# Tuning a nanobody against ADP-ribose pyrophosphatase

The target is ADP-ribose pyrophosphatase from Heyndrickxia.

Target sequence: MLYHNLAVVVMVKNNDGKILLVDHPYRGWEFPGGYVNRGETIKEAAIREVEEETGIHIIISKFLGIEQDVEKMTCIIILEGATVSGELIHSDEHKGVEYFSVDEALNKMEIQKYKERLKHCVMEENIPFVL

Starting nanobody, numbered sequentially rather than by an antibody scheme: QVQLVESGGGVVQPGRSLRLSCAASGFTFSTARMGWYRQAPGKQRELVAYIGAYGSYIRYADSVKGRFTISRDNSKNTMYLQMNSLKPEDTAVYYCARRLGGFSEEIYWGQGTQVTVSS

Predicted structure:
């Protein structure tokens, strides 16, 4: 394969400015997201993954940046979403789902790359970023 | 342990209908992402229809749009595929699948049920 896969992750913010995370069994707390399916736009994938992983309906409010995982040949689009409706529920794909303040999220995240992603996402002078 | 058992296949004439069922166990069905795939002789397995968690986000292959309808009944842990206006090119083994989401490419398959459309 000579082409990168396309994926999206979303910094979902509620009205209190808290950030929605999902607790992956291996990776720990992370932004909701996943691959963009065939025939699906980036925005459609973002909204779908957030709903499927968290029960929450969102609108997309901002483009934040791009990350590249060269080893997995994946380009990751990072978006900001605002909560509209829904109730928190998670599938057995995750151990939990929860809102955190930015500081709480940074303490909960175990993977350094995910911490750096969040730091870039909340710093206006860093947006948009390419990592 | 994930188990997926398809039923409802058979031999039918063109223009007729069939309804496939997939009984699921070994995972939380109501929040699972599910799909129907098919494989015709000598062809690769292809997605026919997708239904997301909670019944949101339904997608169909172009070849079946307007003819097939995917649905789920979470109280019965069962997914369905209503296949109307069947054509000979719909002849295939139909598989129920549980898809993991996010960054996973993992798919759990049922055993399959044969659908044959011929005059």
């Amino acid at each position: 394969m000579l082409y990168h896969n396309l994926a999206v992750v979303v910094m979902v913010k509620n009205n209190d400015g808290k950030i929605l995370l999902v607790d992956h069994p291996y990776r720990g707390w992370e932004f909701p997201g996943g691959y963009v399916n065939r025939g699906e736009t980036i925005k459609e994938a973002a909204i779908r993954e957030v709903e499927e992983e968290t029960g929450i309906h969102i609108i997309i409010s901002k483009f934040l940046g791009i990350e590249q995982d060269v080893e997995k040949m994946t380009c990751i689009i990072i978006l900001e979403g605002a909560t509209v409706s829904g109730e928190l529920i998670h599938s057995d794909e995750h151990k939990g789902v929860e809102y955190f303040s930015v500081d709480e999220a940074l303490n909960k995240m175990e993977i350094q790359k995910y911490k750096e992603r969040l730091k870039h996402c909340v710093m206006e002078e860093n947006i948009p970023f390419v990592l | 342990q994930v188990q997926l058992v398809e039923s409802g296949g058979g031999v039918v004439q063109p223009g007729r209908s069939l309804r496939l069922s997939c009984a699921a166990s070994g995972f939380t069905f109501s929040t699972a992402r599910m799909g129907w795939y098919r494989q015709a002789p000598g062809k690769q397995r292809e997605l026919v229809a997708y239904i997301g968690a909670y019944g949101s986000y339904i997608r169909y292959a172009d070849s079946v749009k307007g003819r097939f309808t995917i649905s789920r009944d979470n109280s019965k842990n069962t997914m369905y595929l209503q296949m109307n206006s069947l054509k000979p090119e719909d002849t295939a083994v139909y598989y129920c699948a549980r898809r993991l989401g996010g960054f996973s490419e993992e798919i759990y398959w049922g055993q399959g049920t044969q659908v044959t459309v011929s005059s």

All structures and binding outcomes here are computed predictions, not measurements.

## 1. Y57F

The binder's Tyr57, in CDR2, rests against target Arg48 and Glu51 and hydrogen-bonds to Glu51. Once Y57F removes its hydroxyl, the predicted interaction strengthens, and this variant becomes the parent for the next swap.

Phe57 gives up the hydrogen bond but extends its packing to target Ile47. This stretch of helix may value a nonpolar ring more than a polar tip.

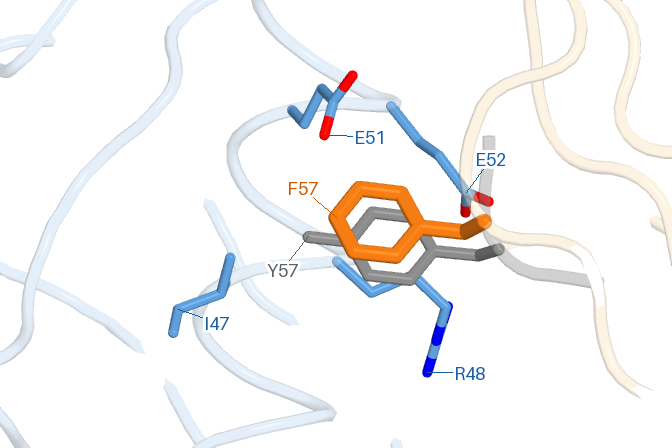
Y57F, with the old side chain in gray, the new one in orange, and target Ile47, Arg48, Glu51 and Glu52 in blue. These views use one predicted model apiece and draw its polar contacts as dashes; the text counts only contacts that most of the models share.

## 2. G101H

In CDR3, the binder's Gly101 hydrogen-bonds through its backbone to target Glu93. The model estimates that G101H greatly diminishes binding, so glycine stays.

His101 leans on Glu93 without that bond, and neighboring binder Gly102 loses its backbone bond to target Glu49. Adding a side chain probably disturbs the loop's fit.

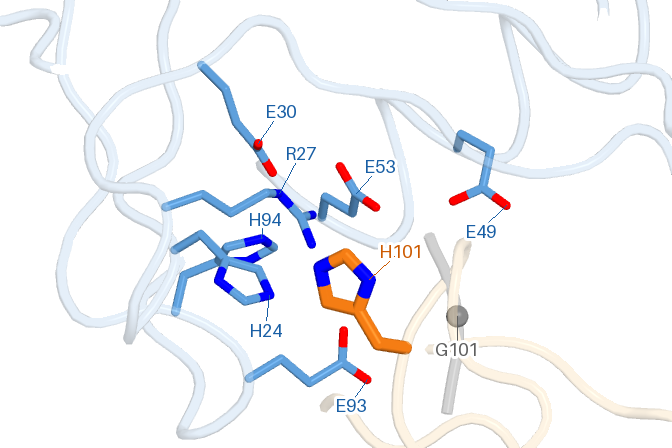
G101H among target Arg27, Glu49, Glu53 and Glu93.

## 3. A53R

The binder's small Ala53, in CDR2, sits against target Glu52. With A53R in place, expected binding is far weaker, and the parent stands.

Arg53 hydrogen-bonds to the target backbone at Glu52 and His90 and reaches Ile89 and Ser91, but binder Thr28 loses its backbone bond to target Asp92. Making room for arginine may cost more than its contacts repay.

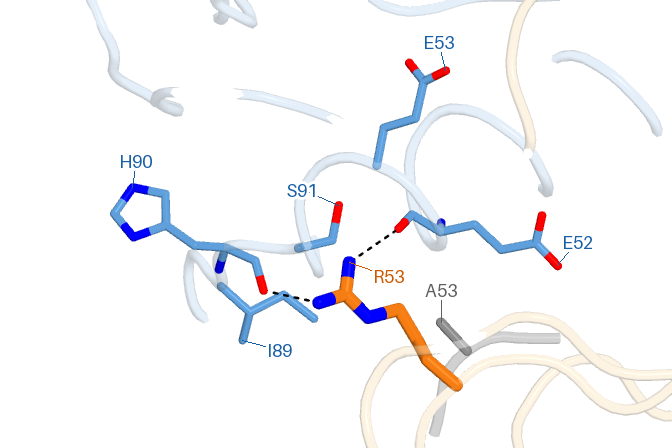
A53R beside target Glu52, Ile89, His90 and Ser91.

## 4. Y54R

Next along CDR2, the binder's Tyr54 lies against target Ile89. Checked computationally, Y54R looks like an upgrade, and it joins Y57F in the parent.

Arg54 trades that packing for a hydrogen bond to the backbone of target Glu51. A long, positive side chain plausibly suits this glutamate-rich helix.

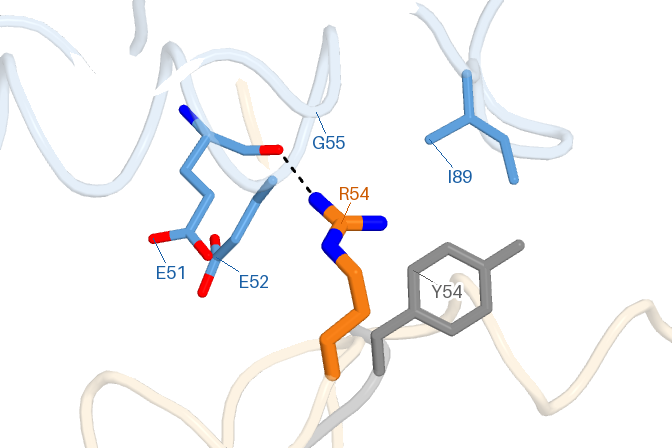
Y54R with target Glu51, Glu52, Gly55 and Ile89.

## 5. Y50R

The binder's Tyr50, also in CDR2, hydrogen-bonds to target Glu52. According to the prediction, Y50R binds far worse than the parent, so it is dropped.

Arg50 loses the bond and lands near target Arg48, while binder Phe57 slips off target Ile47. Charge repulsion likely contributes: even an acidic surface can have a positive spot.

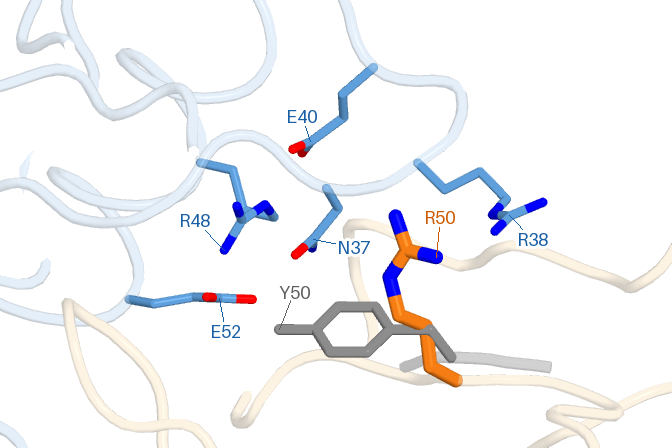
Y50R near target Asn37, Arg48 and Glu52.

## 6. F57Y

The binder's Phe57 covers target Ile47, Arg48 and Glu51. Once F57Y restores the hydroxyl, the modeled interaction weakens, and phenylalanine is retained.

Tyr57 now packs only against Arg48, and its original hydrogen bond does not return. Binder Ala53 gains contact with target Glu52, apparently too little compensation in this parent.

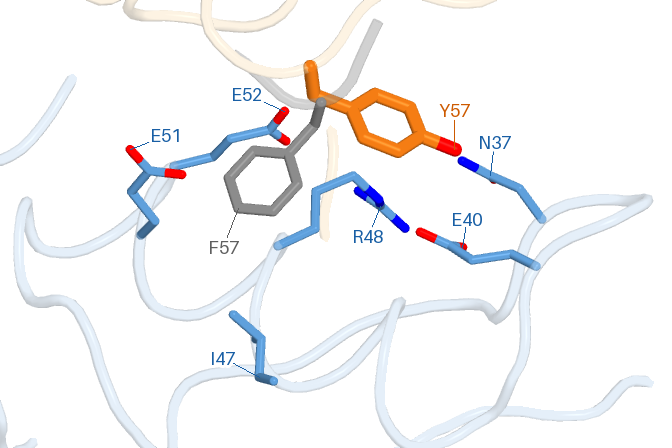
F57Y alongside target Ile47, Arg48, Glu51 and Glu52.

## 7. G101R

This swap puts a positive charge at binder Gly101, whose backbone bonds to target Glu93. The model estimates that G101R sharply reduces binding, leaving the parent unchanged.

Arg101 forms salt bridges with target Glu30 and Glu53, but approaches positive target Arg27 and forfeits the backbone bond. Binder Arg54 also loses its bond to target Glu51. As with histidine, bulk seems to spoil the fit.

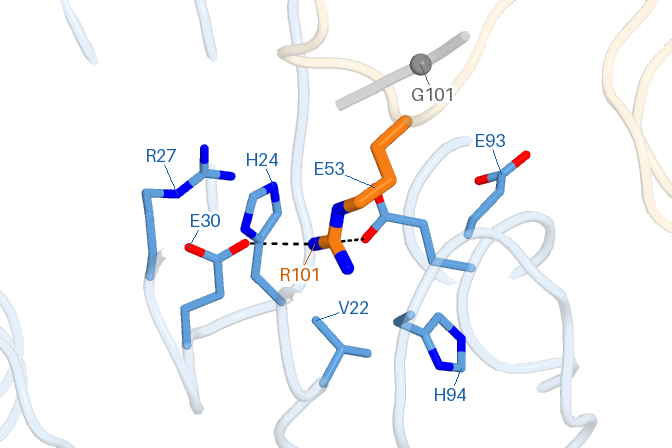
G101R among target Val22, Arg27, Glu30, Glu53 and Glu93.

## 8. G102I

The backbone of binder Gly102 hydrogen-bonds to target Glu49 and to the backbone of target Tyr35. With G102I in place, the nanobody is expected to bind much worse, so Gly102 remains.

The model cannot place Ile102 reliably, leaving no contacts to interpret. One possibility is that the loop needs glycine's small size or unusual backbone angles.

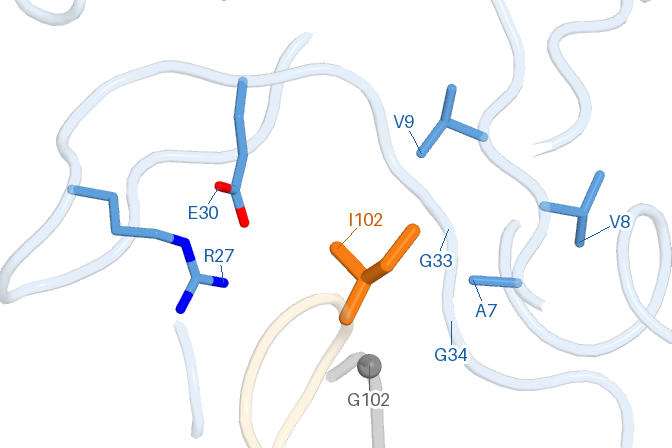
G102I with target Ala7, Val9, Gly33 and Gly34.

## 9. A53P

In the current parent, binder Ala53 makes no consistent contact with the target. In silico, A53P comes out as an improvement, and it is carried forward with Y54R/Y57F.

Pro53 and binder Tyr50 both settle against target Glu52. Binder Arg54 adds a salt bridge to target Glu51 and a hydrogen bond to the Glu52 backbone. Compact, rigid proline may hold CDR2 in a shape that helps its neighbors.

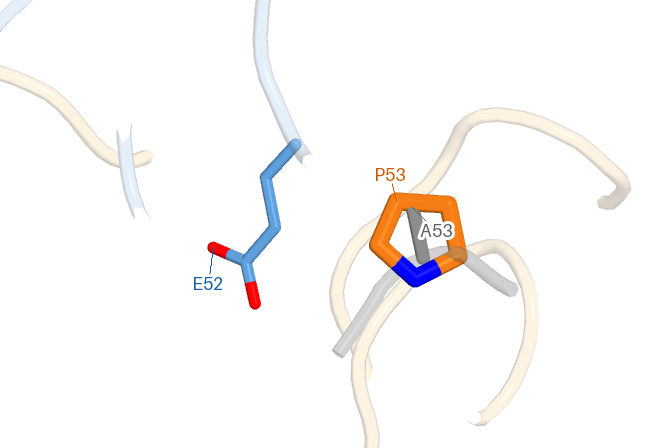
A53P next to target Glu52.

## 10. F103N

The binder's Phe103, in CDR3, nestles against target Ala7, Val9, Gly34 and Tyr35. The prediction puts F103N far below the parent, and the ring stays.

Asn103 keeps only the Tyr35 contact, and binder Gly102 and Thr28 lose their backbone bonds to the target. A small polar amide probably cannot anchor the loop on this largely nonpolar patch of strands.

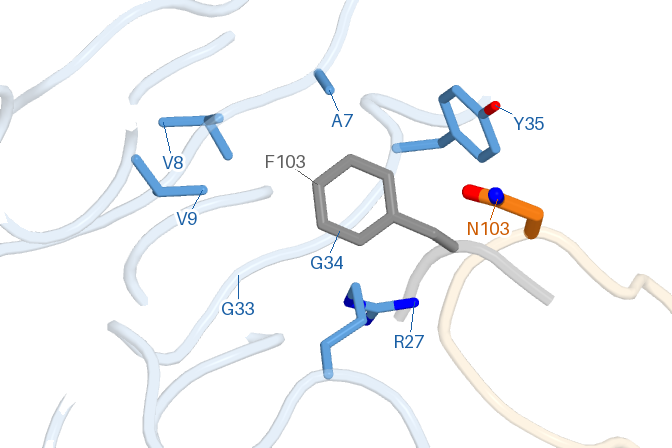
F103N beside target Ala7, Val9, Gly34 and Tyr35.

## 11. R54H

The binder's Arg54 forms a salt bridge with target Glu51 and bonds to the target backbone at Glu51 and Glu52. Once R54H is introduced, predicted binding weakens, so arginine is kept.

His54 merely grazes target Ile89, and binder Tyr50 stops packing against Glu52. Shorter and mostly neutral, histidine likely lacks the reach and charge this spot rewards.

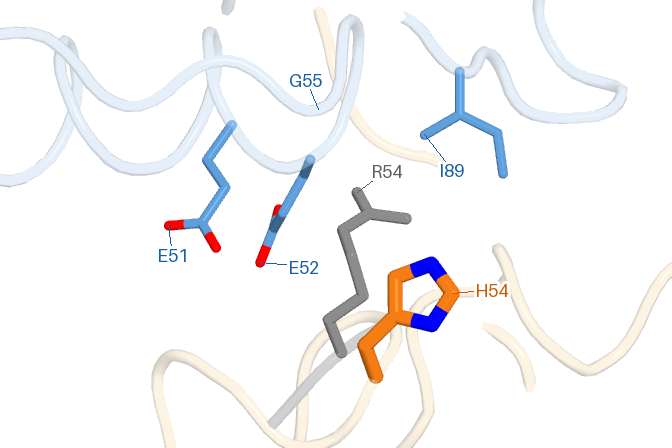
R54H with target Glu51, Glu52 and Ile89.

## 12. F57S

This variant removes the binder's Phe57 ring from target Ile47, Arg48 and Glu51. By the model's estimate, F57S diminishes binding, and it is set aside.

Ser57 touches only Arg48. Binder Ser56 picks up a hydrogen bond to Glu51, but that apparently cannot replace the ring's broad surface.

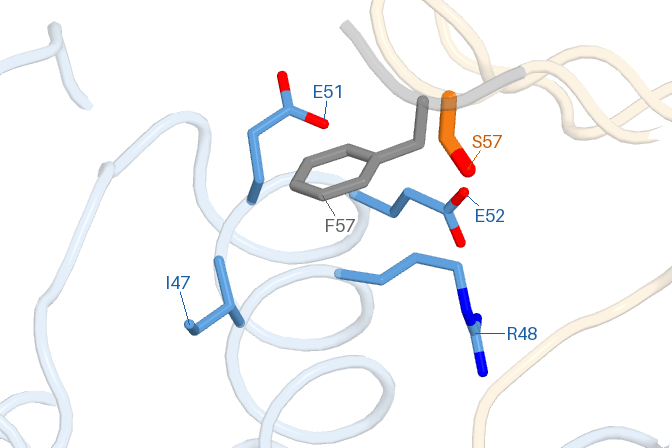
F57S near target Ile47, Arg48 and Glu51.

## 13. Y50E

The binder's Tyr50 now both packs against and hydrogen-bonds to target Glu52. With Y50E in place, computed binding is worse, and the parent holds.

Glu50 only brushes target Asn37. Binder Thr31 and Arg59 gain contacts, while binder Thr28 and Gly102 lose backbone bonds to target Asp92 and Glu49, respectively. Neither charge substitutes for tyrosine, suggesting that its hold on Glu52 matters.

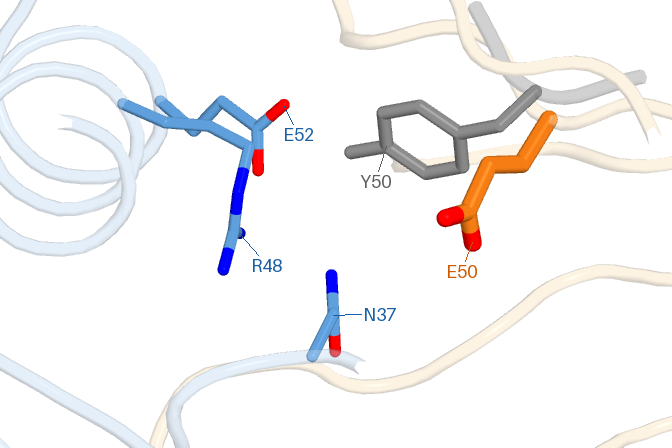
Y50E with target Asn37, Arg48 and Glu52.

## 14. T28R

In CDR1, the binder's Thr28 hydrogen-bonds through its backbone to target Asp92. Checked in silico, T28R looks like a wash and is not adopted.

Arg28 keeps that bond, adding a salt bridge to Asp92 and a hydrogen bond to the backbone of target His90. The contacts don't explain the lack of gain.

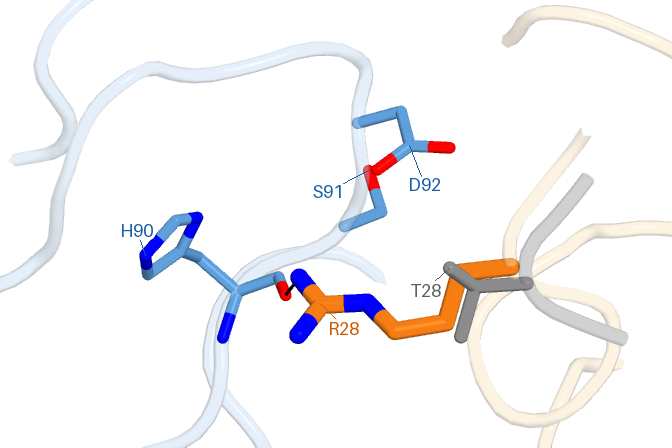
T28R beside target His90, Ser91 and Asp92.

## 15. R99Q

The binder's Arg99, in CDR3, makes only glancing contact with target Asn37 and Glu93. According to the prediction, R99Q binds about as well as the parent, which stays in place.

Gln99 just skims Glu93, and binder Arg59 loses its bond to the backbone of target Arg38. Position 99 seems peripheral to the interface.

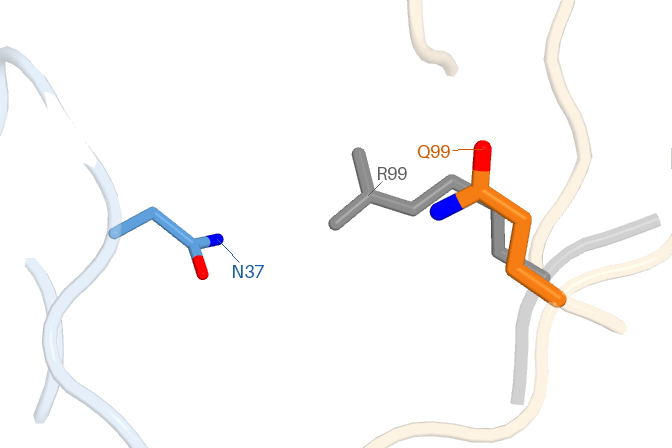
R99Q near target Asn37.

## 16. F57E

Here an acid replaces the binder's Phe57, which lies across target Ile47, Arg48 and Glu51. Once F57E is introduced, the modeled interaction weakens greatly, and the swap is discarded.

Glu57 packs only against Arg48 and sits near target Glu40, although binder Ser56 gains a bond to Glu51. Repulsion on top of lost packing could explain why it fares worse than serine.

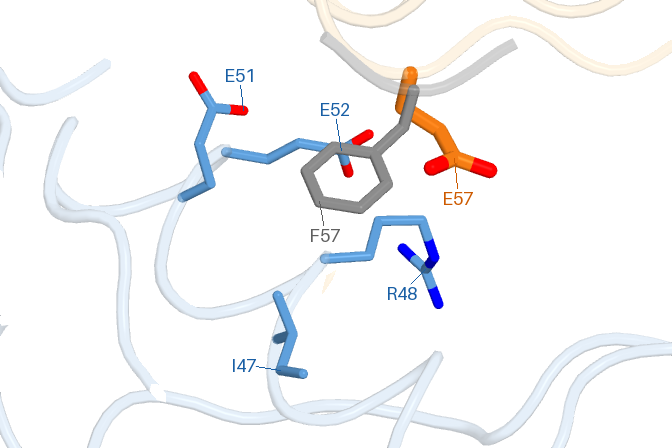
F57E alongside target Ile47, Arg48, Glu51 and Glu52.

## 17. F57Y

Tyrosine again replaces binder Phe57 over target Ile47, Arg48 and Glu51, this time in a parent carrying Pro53. The model estimates that F57Y leaves binding about the same, so Phe57 remains.

Tyr57 again packs only against Arg48, and binder Arg59 loses its bond to target Arg38. The contacts don't explain why the earlier penalty disappears; the preference between these rings may depend on the surrounding loop.

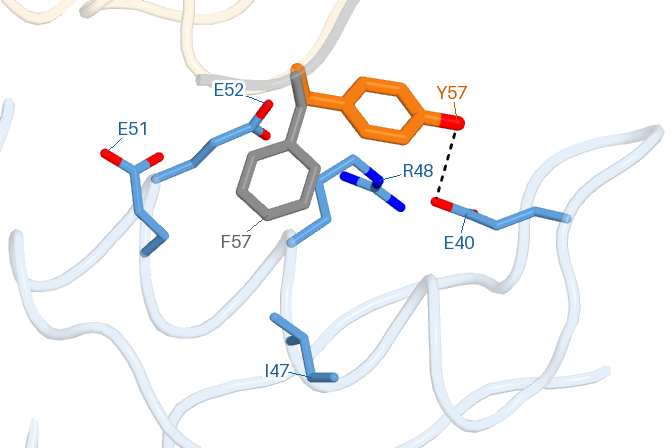
F57Y with target Glu40, Ile47, Arg48 and Glu51.

## What this target wants from a binder

The best design is A53P/Y54R/Y57F. It is predicted to bind far better than the starting nanobody, with a confidently modeled interface.

Final sequence: QVQLVESGGGVVQPGRSLRLSCAASGFTFSTARMGWYRQAPGKQRELVAYIGPRGSFIRYADSVKGRFTISRDNSKNTMYLQMNSLKPEDTAVYYCARRLGGFSEEIYWGQGTQVTVSS

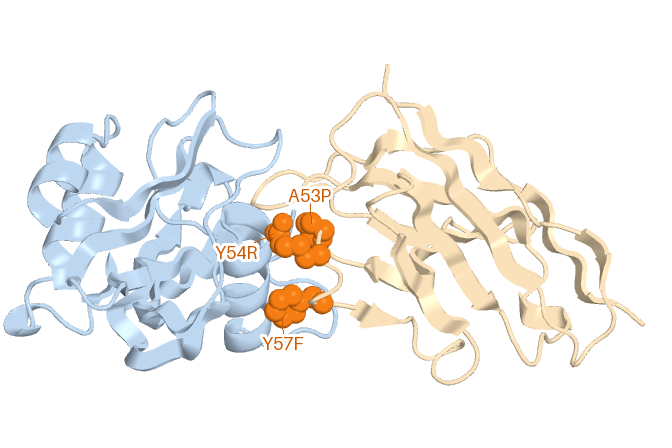
The final complex, with the target in pale blue, the binder in pale orange and the A53P/Y54R/Y57F side chains as orange spheres.

Along the target helix from Ile47 to Glu53, the predictions favor a binder CDR2 with tyrosine at 50 for hydrogen bonding, compact proline at 53, far-reaching, positive arginine at 54 and an aromatic ring at 57. There, phenylalanine matches or beats tyrosine. Binder Arg33, never swapped, forms salt bridges with target Glu49, Glu52, Glu53 and Glu93.

In the binder's CDR3, they favor glycines at 101 and 102, whose backbones do the bonding, and a large nonpolar ring at 103 against the target's strands. Binder positions 28 and 99 tolerate the swaps tried, without predicted gain.

The predictions argue against bulk at those glycines, arginine at 53, either charge at 50, and small polar or acidic replacements for the phenylalanines. Although the site is acidic, added positive charge appears to help only where it fits, stays clear of target Arg27 and Arg48, and preserves existing backbone hydrogen bonds.